The target is a pyrimidine/purine nucleoside phosphorylase from Massilia. The site is a patch of beta strands and adjoining loops that mixes small polar residues, aromatic rings and acidic side chains.

Target sequence: MGNSQFDHVSVTKKANIYFDGKCISHNLVFPDQTRKTLGVIMPGTLTFGTDTPEVMEIVQGKCRARIGPDGEWKTYEGGQQFRVPGQSSFEIEVSEPVHYVCHFSNQ

The starting design is a 74-residue minibinder: RRILELLRLIVNDKDLSPHRALYLIFKLIREHPAELGMSKAEAREFGREIREAYQQSEEAAKRLVREFIAEREQ

Here is the predicted structure of the unmutated complex.
């Protein structure tokens, strides 16, 4: 939000590379052992499955996303976020490269 | 046996979108682990494996599910 960086985090050096390079992210571990991923999604349409509930925070870029195959598409830009239920899926259509943080929940 | 047949139908259905196929696969595994010969913990781990495979490609995920089905049909 008002802070453009994370401080005092551990970053796994090996990136996660998904969908032939269209999505790249790094795992972050915070001092309180909270885990997040910090990533970029290039233009295109991707489908992600979820295990635990997630919040997709859009730091920059432009996309639309829907939860489940029958969900309503909603548009998101930098500063916005959306929640995804656990053990579900979402589709994201990126028109301008998306920089994101994925927040995981134990709920 | 019925749930296994549903998985086979989903993974081989050429008319399902990738998103719908993935959604239905997760739903069956989450809701019917015992009928698939899995504990709840095993089902969650299998779902994690499918999700990871899918992030590489739709074909990788479907191959993983087909292998699972073949193992149960022996």
């Amino acid at each position: 939000m008002g802070n453009s960086q994370f401080d005092h985090v551990s970053v796994t050096k090996k990136a996660n590379i998904y969908f032939d390079g269209k999505c790249i992210s790094h795992n972050l571990v915070f001092p309180d052992q909270t885990r997040k991923t910090l990533g970029v999604i290039m233009p295109g349409t991707l489908t992600f499955g979820t295990d635990t509930p997630e919040v997709m925070e859009i730091v920059q870029g432009k996309c639309r996303a829907r939860i489940g195959p029958d969900g309503e598409w909603k548009t998101y830009e930098g500063g916005q976020q959306f929640r995804v239920p656990g053990q579900s899926s979402f589709e994201i259509e990126v028109s301008e490269p998306v920089h994101y943080v994925c927040h995981f929940s134990n709920q | 046996r019925r749930i296994l047949e549903l998985l086979r139908l989903i993974v081989n259905d050429k008319d399902l979108s990738p998103h719908r196929a993935l959604y239905l696969i997760f739903k069956l595994i989450r809701e019917h682990p015992a009928e698939l010969g899995m504990s709840k913990a095993e089902a969650r781990e299998f779902g994690r494996e499918i999700r990871e495979a899918y992030q590489q490609s739709e074909e990788a995920a479907k191959r993983l599910v087909r292998e699972f089905i073949a193992e149960r049909e022996q």

The binder's second helix lies against target Thr47, Gly49, the Gly68 to Asp70 loop and the Gln87 to Glu91 strand, while its third helix reaches from target Asp51 to Tyr18 and Phe19. Nothing here is measured: the complexes are modelled, and each outcome is a computed assessment of the interface. Every mutant is made from, and compared with, the best design so far, which I call the reference.

The first mutant combines p.Arg20Gln and p.Arg44Lys. Binder Arg20, in helix 2, rests on target Pro69 and forms a salt bridge with Asp70, while binder Arg44, in helix 3, pairs with target Asp51. The mutant scores below the reference and is dropped. It has no reliable bound model. Glutamine gives up a charge and lysine lacks arginine's forked hydrogen-bonding group, so either could be responsible.

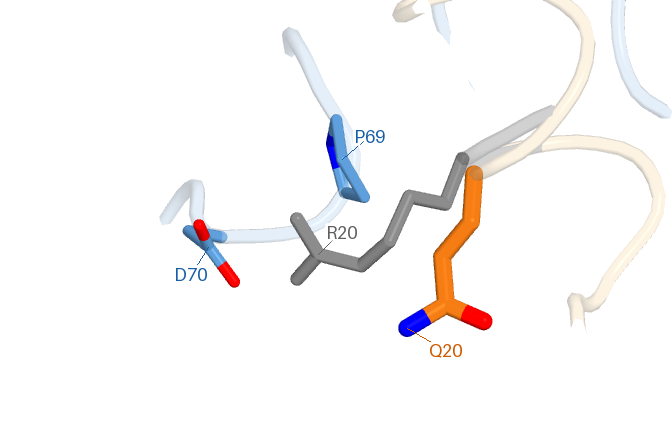
The p.Arg20Gln mutation beside target Pro69 and Asp70, with the old side chain in gray, the new one in orange and target residues in blue. These views use one predicted model apiece and draw its polar contacts as dashes; the text counts only contacts that most of the models share.

Next come p.His19Asn and p.Gln55Lys. His19, in helix 2, touches target Thr47, Gly68, Pro69, Phe90 and Glu91, and hydrogen-bonds to Ser89 and Glu91. Gln55, in helix 3, lies against target Tyr18 and shares a backbone hydrogen bond with Phe19. The pair is predicted to be harmless but no gain, so the reference stays. Asn19 keeps the bond to target Ser89 and adds one to the Gly68 backbone, but loses the Glu91 bond and the Pro69 and Phe90 contacts. Lys55 keeps glutamine's contacts. The mutations could each be neutral, or they could cancel.

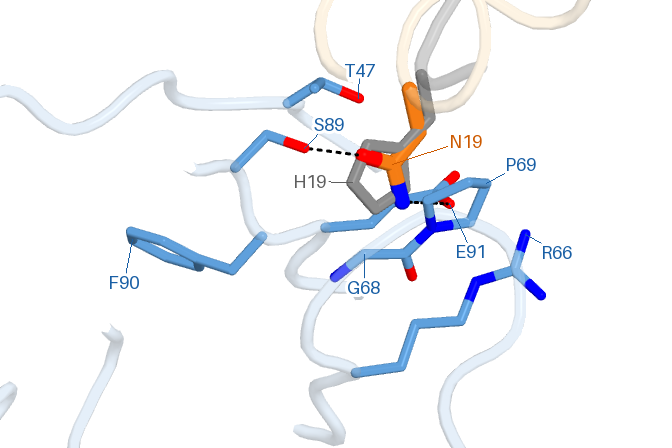
The p.His19Asn mutation among target Thr47, Gly68, Pro69, Ser89, Phe90 and Glu91.

Now take p.Gln55Lys alone, replacing the glutamine that meets target Tyr18 and Phe19. This scores above the reference and takes its place. The contacts are unchanged, so they do not explain the gain, though the result suggests that Asn19 offsets it in the previous mutant.

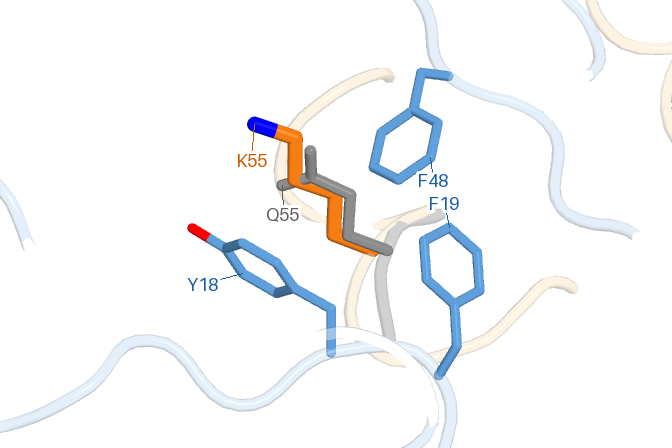
The p.Gln55Lys mutation with target Tyr18, Phe19 and Phe48.

With p.His19Val, a small branched hydrocarbon replaces the ring that hydrogen-bonds to target Ser89 and Glu91. It is predicted to be harmful, and His19 stays. The complex cannot be placed with confidence. Losing those polar contacts may be costly with the rest of the interface as it stands.

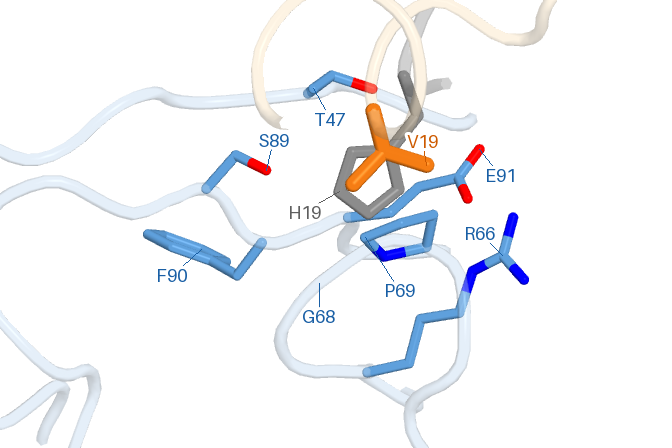
The p.His19Val mutation near target Thr47, Pro69, Ser89 and Glu91.

Another mutant carries p.Leu22Asn and p.Arg51Glu. Leu22, in helix 2, only grazes target Thr47 and Gly49, whereas Arg51, in helix 3, lies along target Gly49 to Asp51, bonding to the Thr50 backbone and forming a salt bridge with Asp51. It scores far below the reference and yields no trustworthy pose. A glutamate facing target Asp51 would plausibly be repelled, but the loss of a hydrophobic leucine may also contribute.

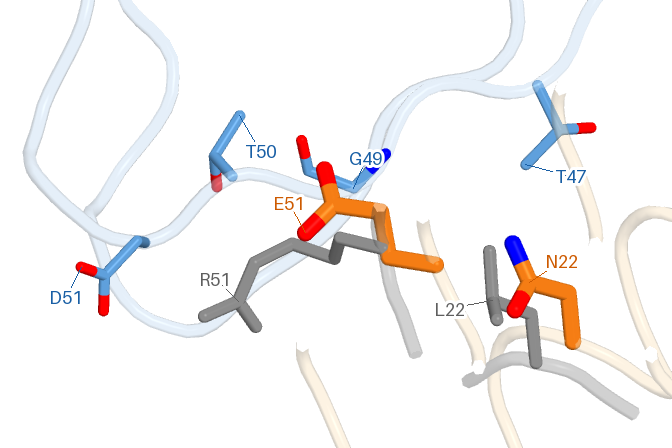
The p.Arg51Glu and p.Leu22Asn mutations with target Thr47, Gly49, Thr50 and Asp51.

Then p.Arg20Asn is paired with p.Glu52Met. Arg20 engages target Pro69 and Asp70, and Glu52, in helix 3, just brushes target Tyr18. The combination is predicted to be very harmful, with no dependable binding mode, and is discarded. Both mutants that remove Arg20 lose ground, which fits a useful salt bridge to target Asp70, although neither isolates it.

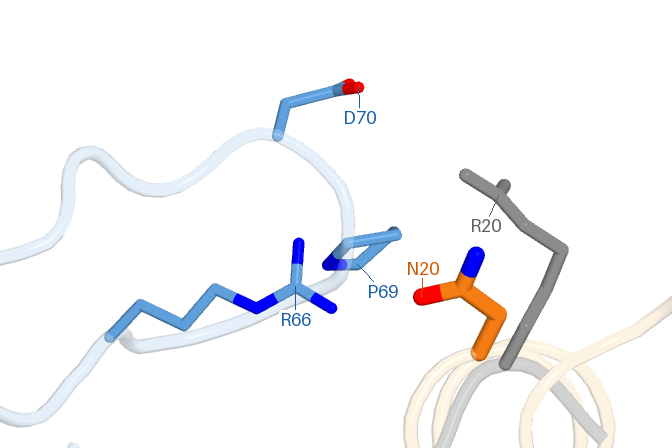
The p.Arg20Asn mutation with target Arg66, Pro69 and Asp70.

The mutations p.Arg30Lys and p.Tyr54Asn change both contact helices. Arg30, in helix 2, touches target Gln87 and bonds to its backbone, and Tyr54, in helix 3, leans on target Phe19 and Thr47. Together they are predicted to be helpful, and both enter the reference. Lys30 still touches Gln87 but without the hydrogen bond, and Asn54 trades the ring's packing for a hydrogen bond to the target Thr47 backbone. A short amide may suit this exposed stretch of strand, but the credit cannot be divided between the two.

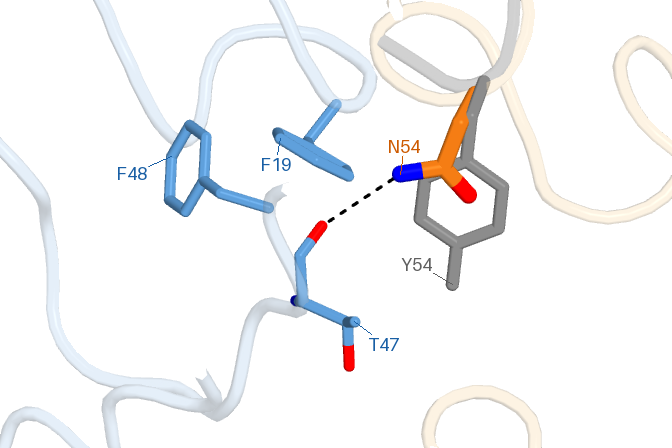
The p.Tyr54Asn mutation with target Phe19, Thr47 and Phe48.

On this background, p.His19Val returns alongside p.Lys55Ala. His19 still bonds to target Ser89 and Glu91, and Lys55 still meets target Tyr18 and Phe19. The mutant scores above the reference and replaces it. Val19 nestles against target Thr47, Gly68, Pro69, Ser89 and Phe90, with a hydrogen bond from its own backbone to Ser89. Ala55 keeps the Tyr18 contact and the backbone bond to Phe19. Binder Pro18 now reaches target Thr47, and binder Leu22 reaches target Gly49 and Ser89, so the smaller side chains may let the helices settle closer. Since valine is unfavorable in the earlier background, its effect seems to depend on Ala55, Asn54, Lys30 or some combination.

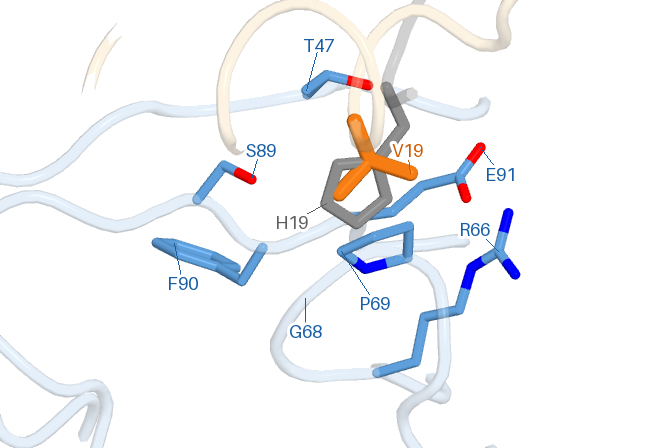
The p.His19Val mutation among target Thr47, Gly68, Pro69, Ser89 and Phe90.

In p.Asn54Gly, the side chain that bonds to the target Thr47 backbone is removed. The result falls far below the reference, and no convincing complex emerges. Glycine cannot make that bond and also tends to destabilize helices, so both effects are plausible.

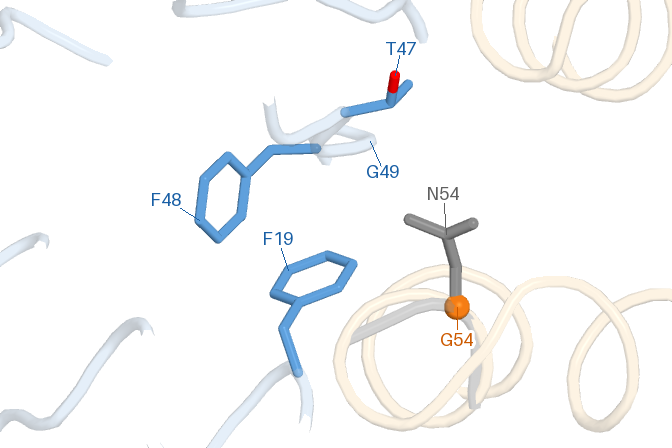
The p.Asn54Gly mutation with target Phe19, Thr47, Phe48 and Gly49.

The next pair is p.Pro18Gln and p.Arg44His. Pro18, in helix 2, sits on target Thr47, while Arg44 pairs with target Asp51 and touches Gln87. This is predicted to be very harmful and is not kept. The pose is too uncertain to read. Histidine is shorter than arginine and mostly neutral, making it a likely poor partner for Asp51, though replacing the proline could matter too.

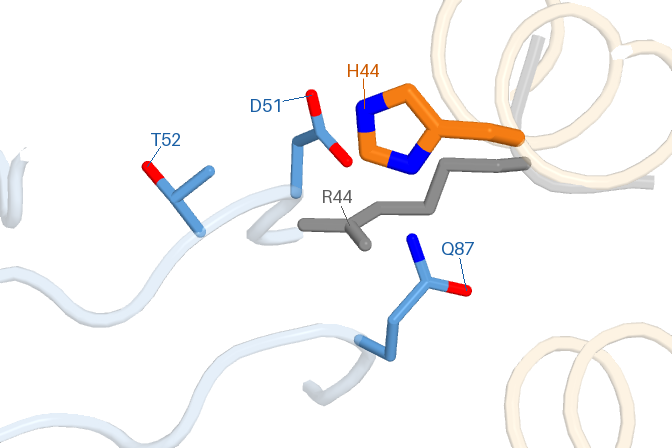
The p.Arg44His mutation with target Asp51, Thr52 and Gln87.

Over in helix 4, p.Glu59Ala changes a residue with no lasting target contact. It scores below the reference, so Glu59 remains. Alanine makes no consistent contact either, and the interface offers no explanation.

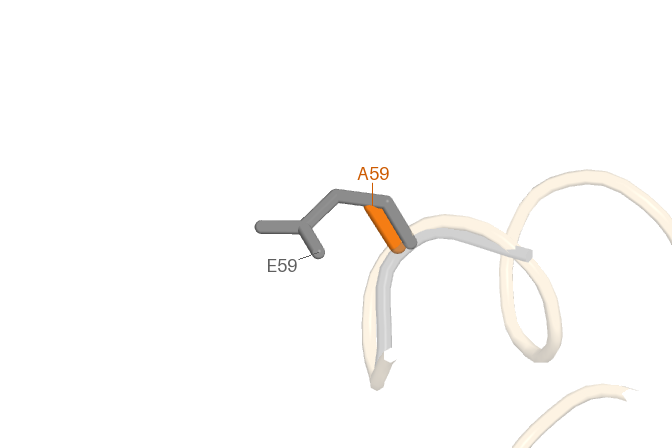
The p.Glu59Ala mutation, with no target residue near enough to be drawn.

On its own, p.Arg44Lys keeps the positive charge of the residue that meets target Asp51 and Gln87. The mutant scores far below the reference and has no reliable pose. Charge alone is apparently insufficient here. Arginine's longer reach and flat guanidinium group, which can donate several hydrogen bonds, probably matter.

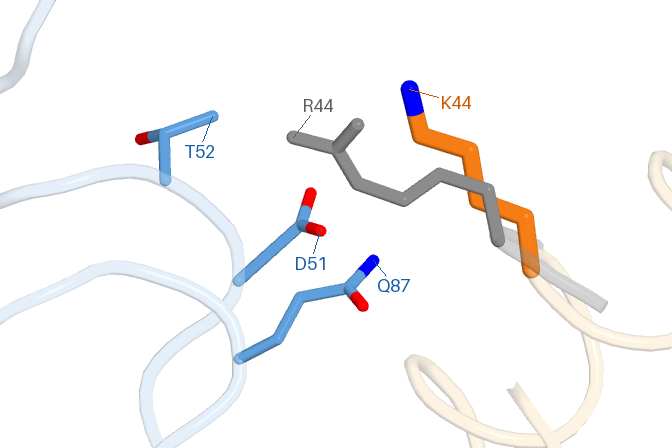
The p.Arg44Lys mutation with target Asp51, Thr52 and Gln87.

One turn along helix 3, p.Arg48Leu replaces another arginine that touches target Asp51 and forms a salt bridge with it. This is predicted to be very harmful, and the arginine stays. Leu48 still touches Asp51 but cannot pair with its charge. Binder Val19 also loses target Pro69, and binder Arg44 loses target Gln87, suggesting that the salt bridge helps position the whole binder.

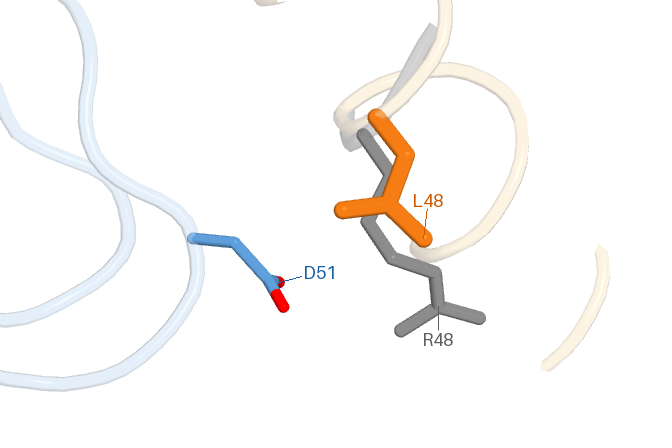
The p.Arg48Leu mutation beside target Asp51.

In a binder loop, p.Met38Leu swaps a residue that has no persistent contact with the target. It is predicted to be helpful and joins the reference. Leu38 makes no steady contact either, and binder Leu22 loses its contact with target Gly49, so the contacts do not account for the gain. An effect on the binder's own fold is possible.

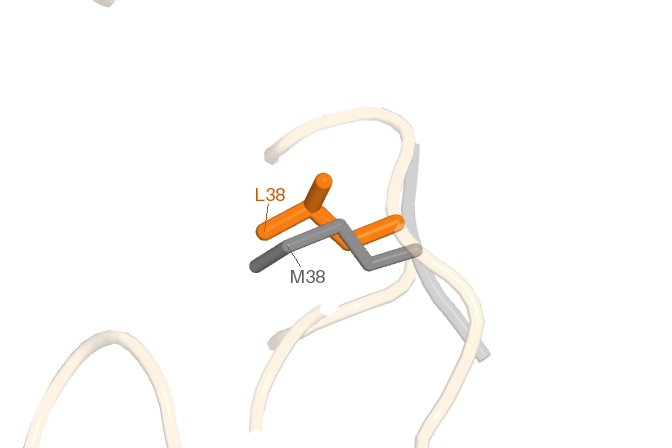
The p.Met38Leu mutation, with no target residue near enough to be drawn.

With p.Ala55Lys, lysine returns to the spot where alanine meets target Tyr18 and Phe19. The mutant scores far below the reference and is dropped. The local contacts survive, but binder Val19 loses target Thr47, and binder Arg44 loses a hydrogen bond to the target Asp51 backbone. Lysine beats glutamine in the starting design, so its cost here probably reflects a changed fit that leaves less room for a long side chain.

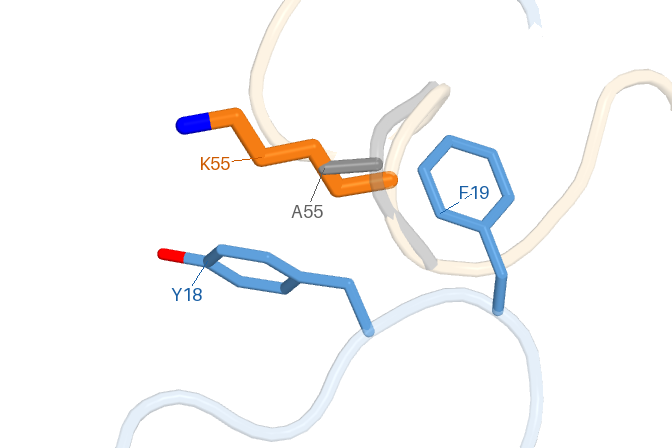
The p.Ala55Lys mutation with target Tyr18 and Phe19.

Another mutant combines p.Ile50Val with p.Ala55Lys. Ile50, in helix 3, has no regular target contact, and Ala55 lies against target Tyr18 and bonds to Phe19. The pair is predicted to be very harmful. Val50 stays out of the interface and Lys55 keeps alanine's contacts, but binder Val19 loses target Glu91, and binder Arg44 and Arg51 lose their bonds to the target backbone at Asp51 and Gly49, respectively. Trimming position 50 does not appear to accommodate the lysine.

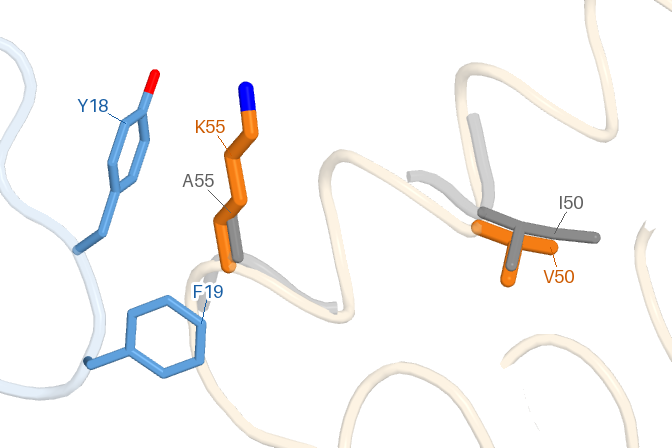
The p.Ala55Lys and p.Ile50Val mutations with target Tyr18 and Phe19.

The best design overall therefore carries p.His19Val, p.Arg30Lys, p.Met38Leu, p.Tyr54Asn and p.Gln55Ala. It scores far above the starting design, and its interface is predicted with confidence.

Final sequence: RRILELLRLIVNDKDLSPVRALYLIFKLIKEHPAELGLSKAEAREFGREIREANAQSEEAAKRLVREFIAEREQ

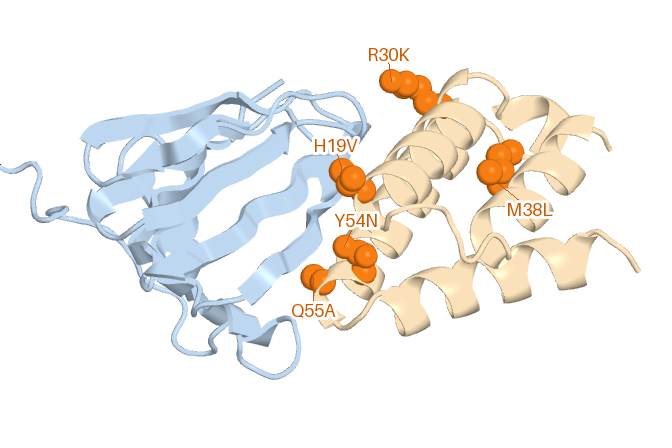
The final complex, with the target in pale blue, the binder in pale orange and side chains that differ from the start as orange spheres.

For this target, the predictions favor arginines facing the acidic residues. Binder Arg44 and Arg48 both pair with target Asp51, and single mutations support keeping each. Binder Arg20 pairs with target Asp70, and binder Arg51 ends up bonding to the target Gly49 backbone and pairing with Glu54, although the evidence for those two comes only from double mutants.

Around those charges, the models favor compact side chains that work as a set: valine at binder position 19 between target Thr47, Pro69 and Ser89, asparagine at 54 to bond to the target Thr47 backbone, and alanine at 55 against target Tyr18. Binder Pro18, Leu22, Tyr23, Phe26 and Lys30 complete the contact surface, while Leu38 and Glu59 are preferred for reasons the contacts do not reveal. The predictions argue against shortening, neutralizing or reversing the charge of the salt-bridging arginines, against glycine at 54, and against lysine at 55 once Val19 and Asn54 are in place.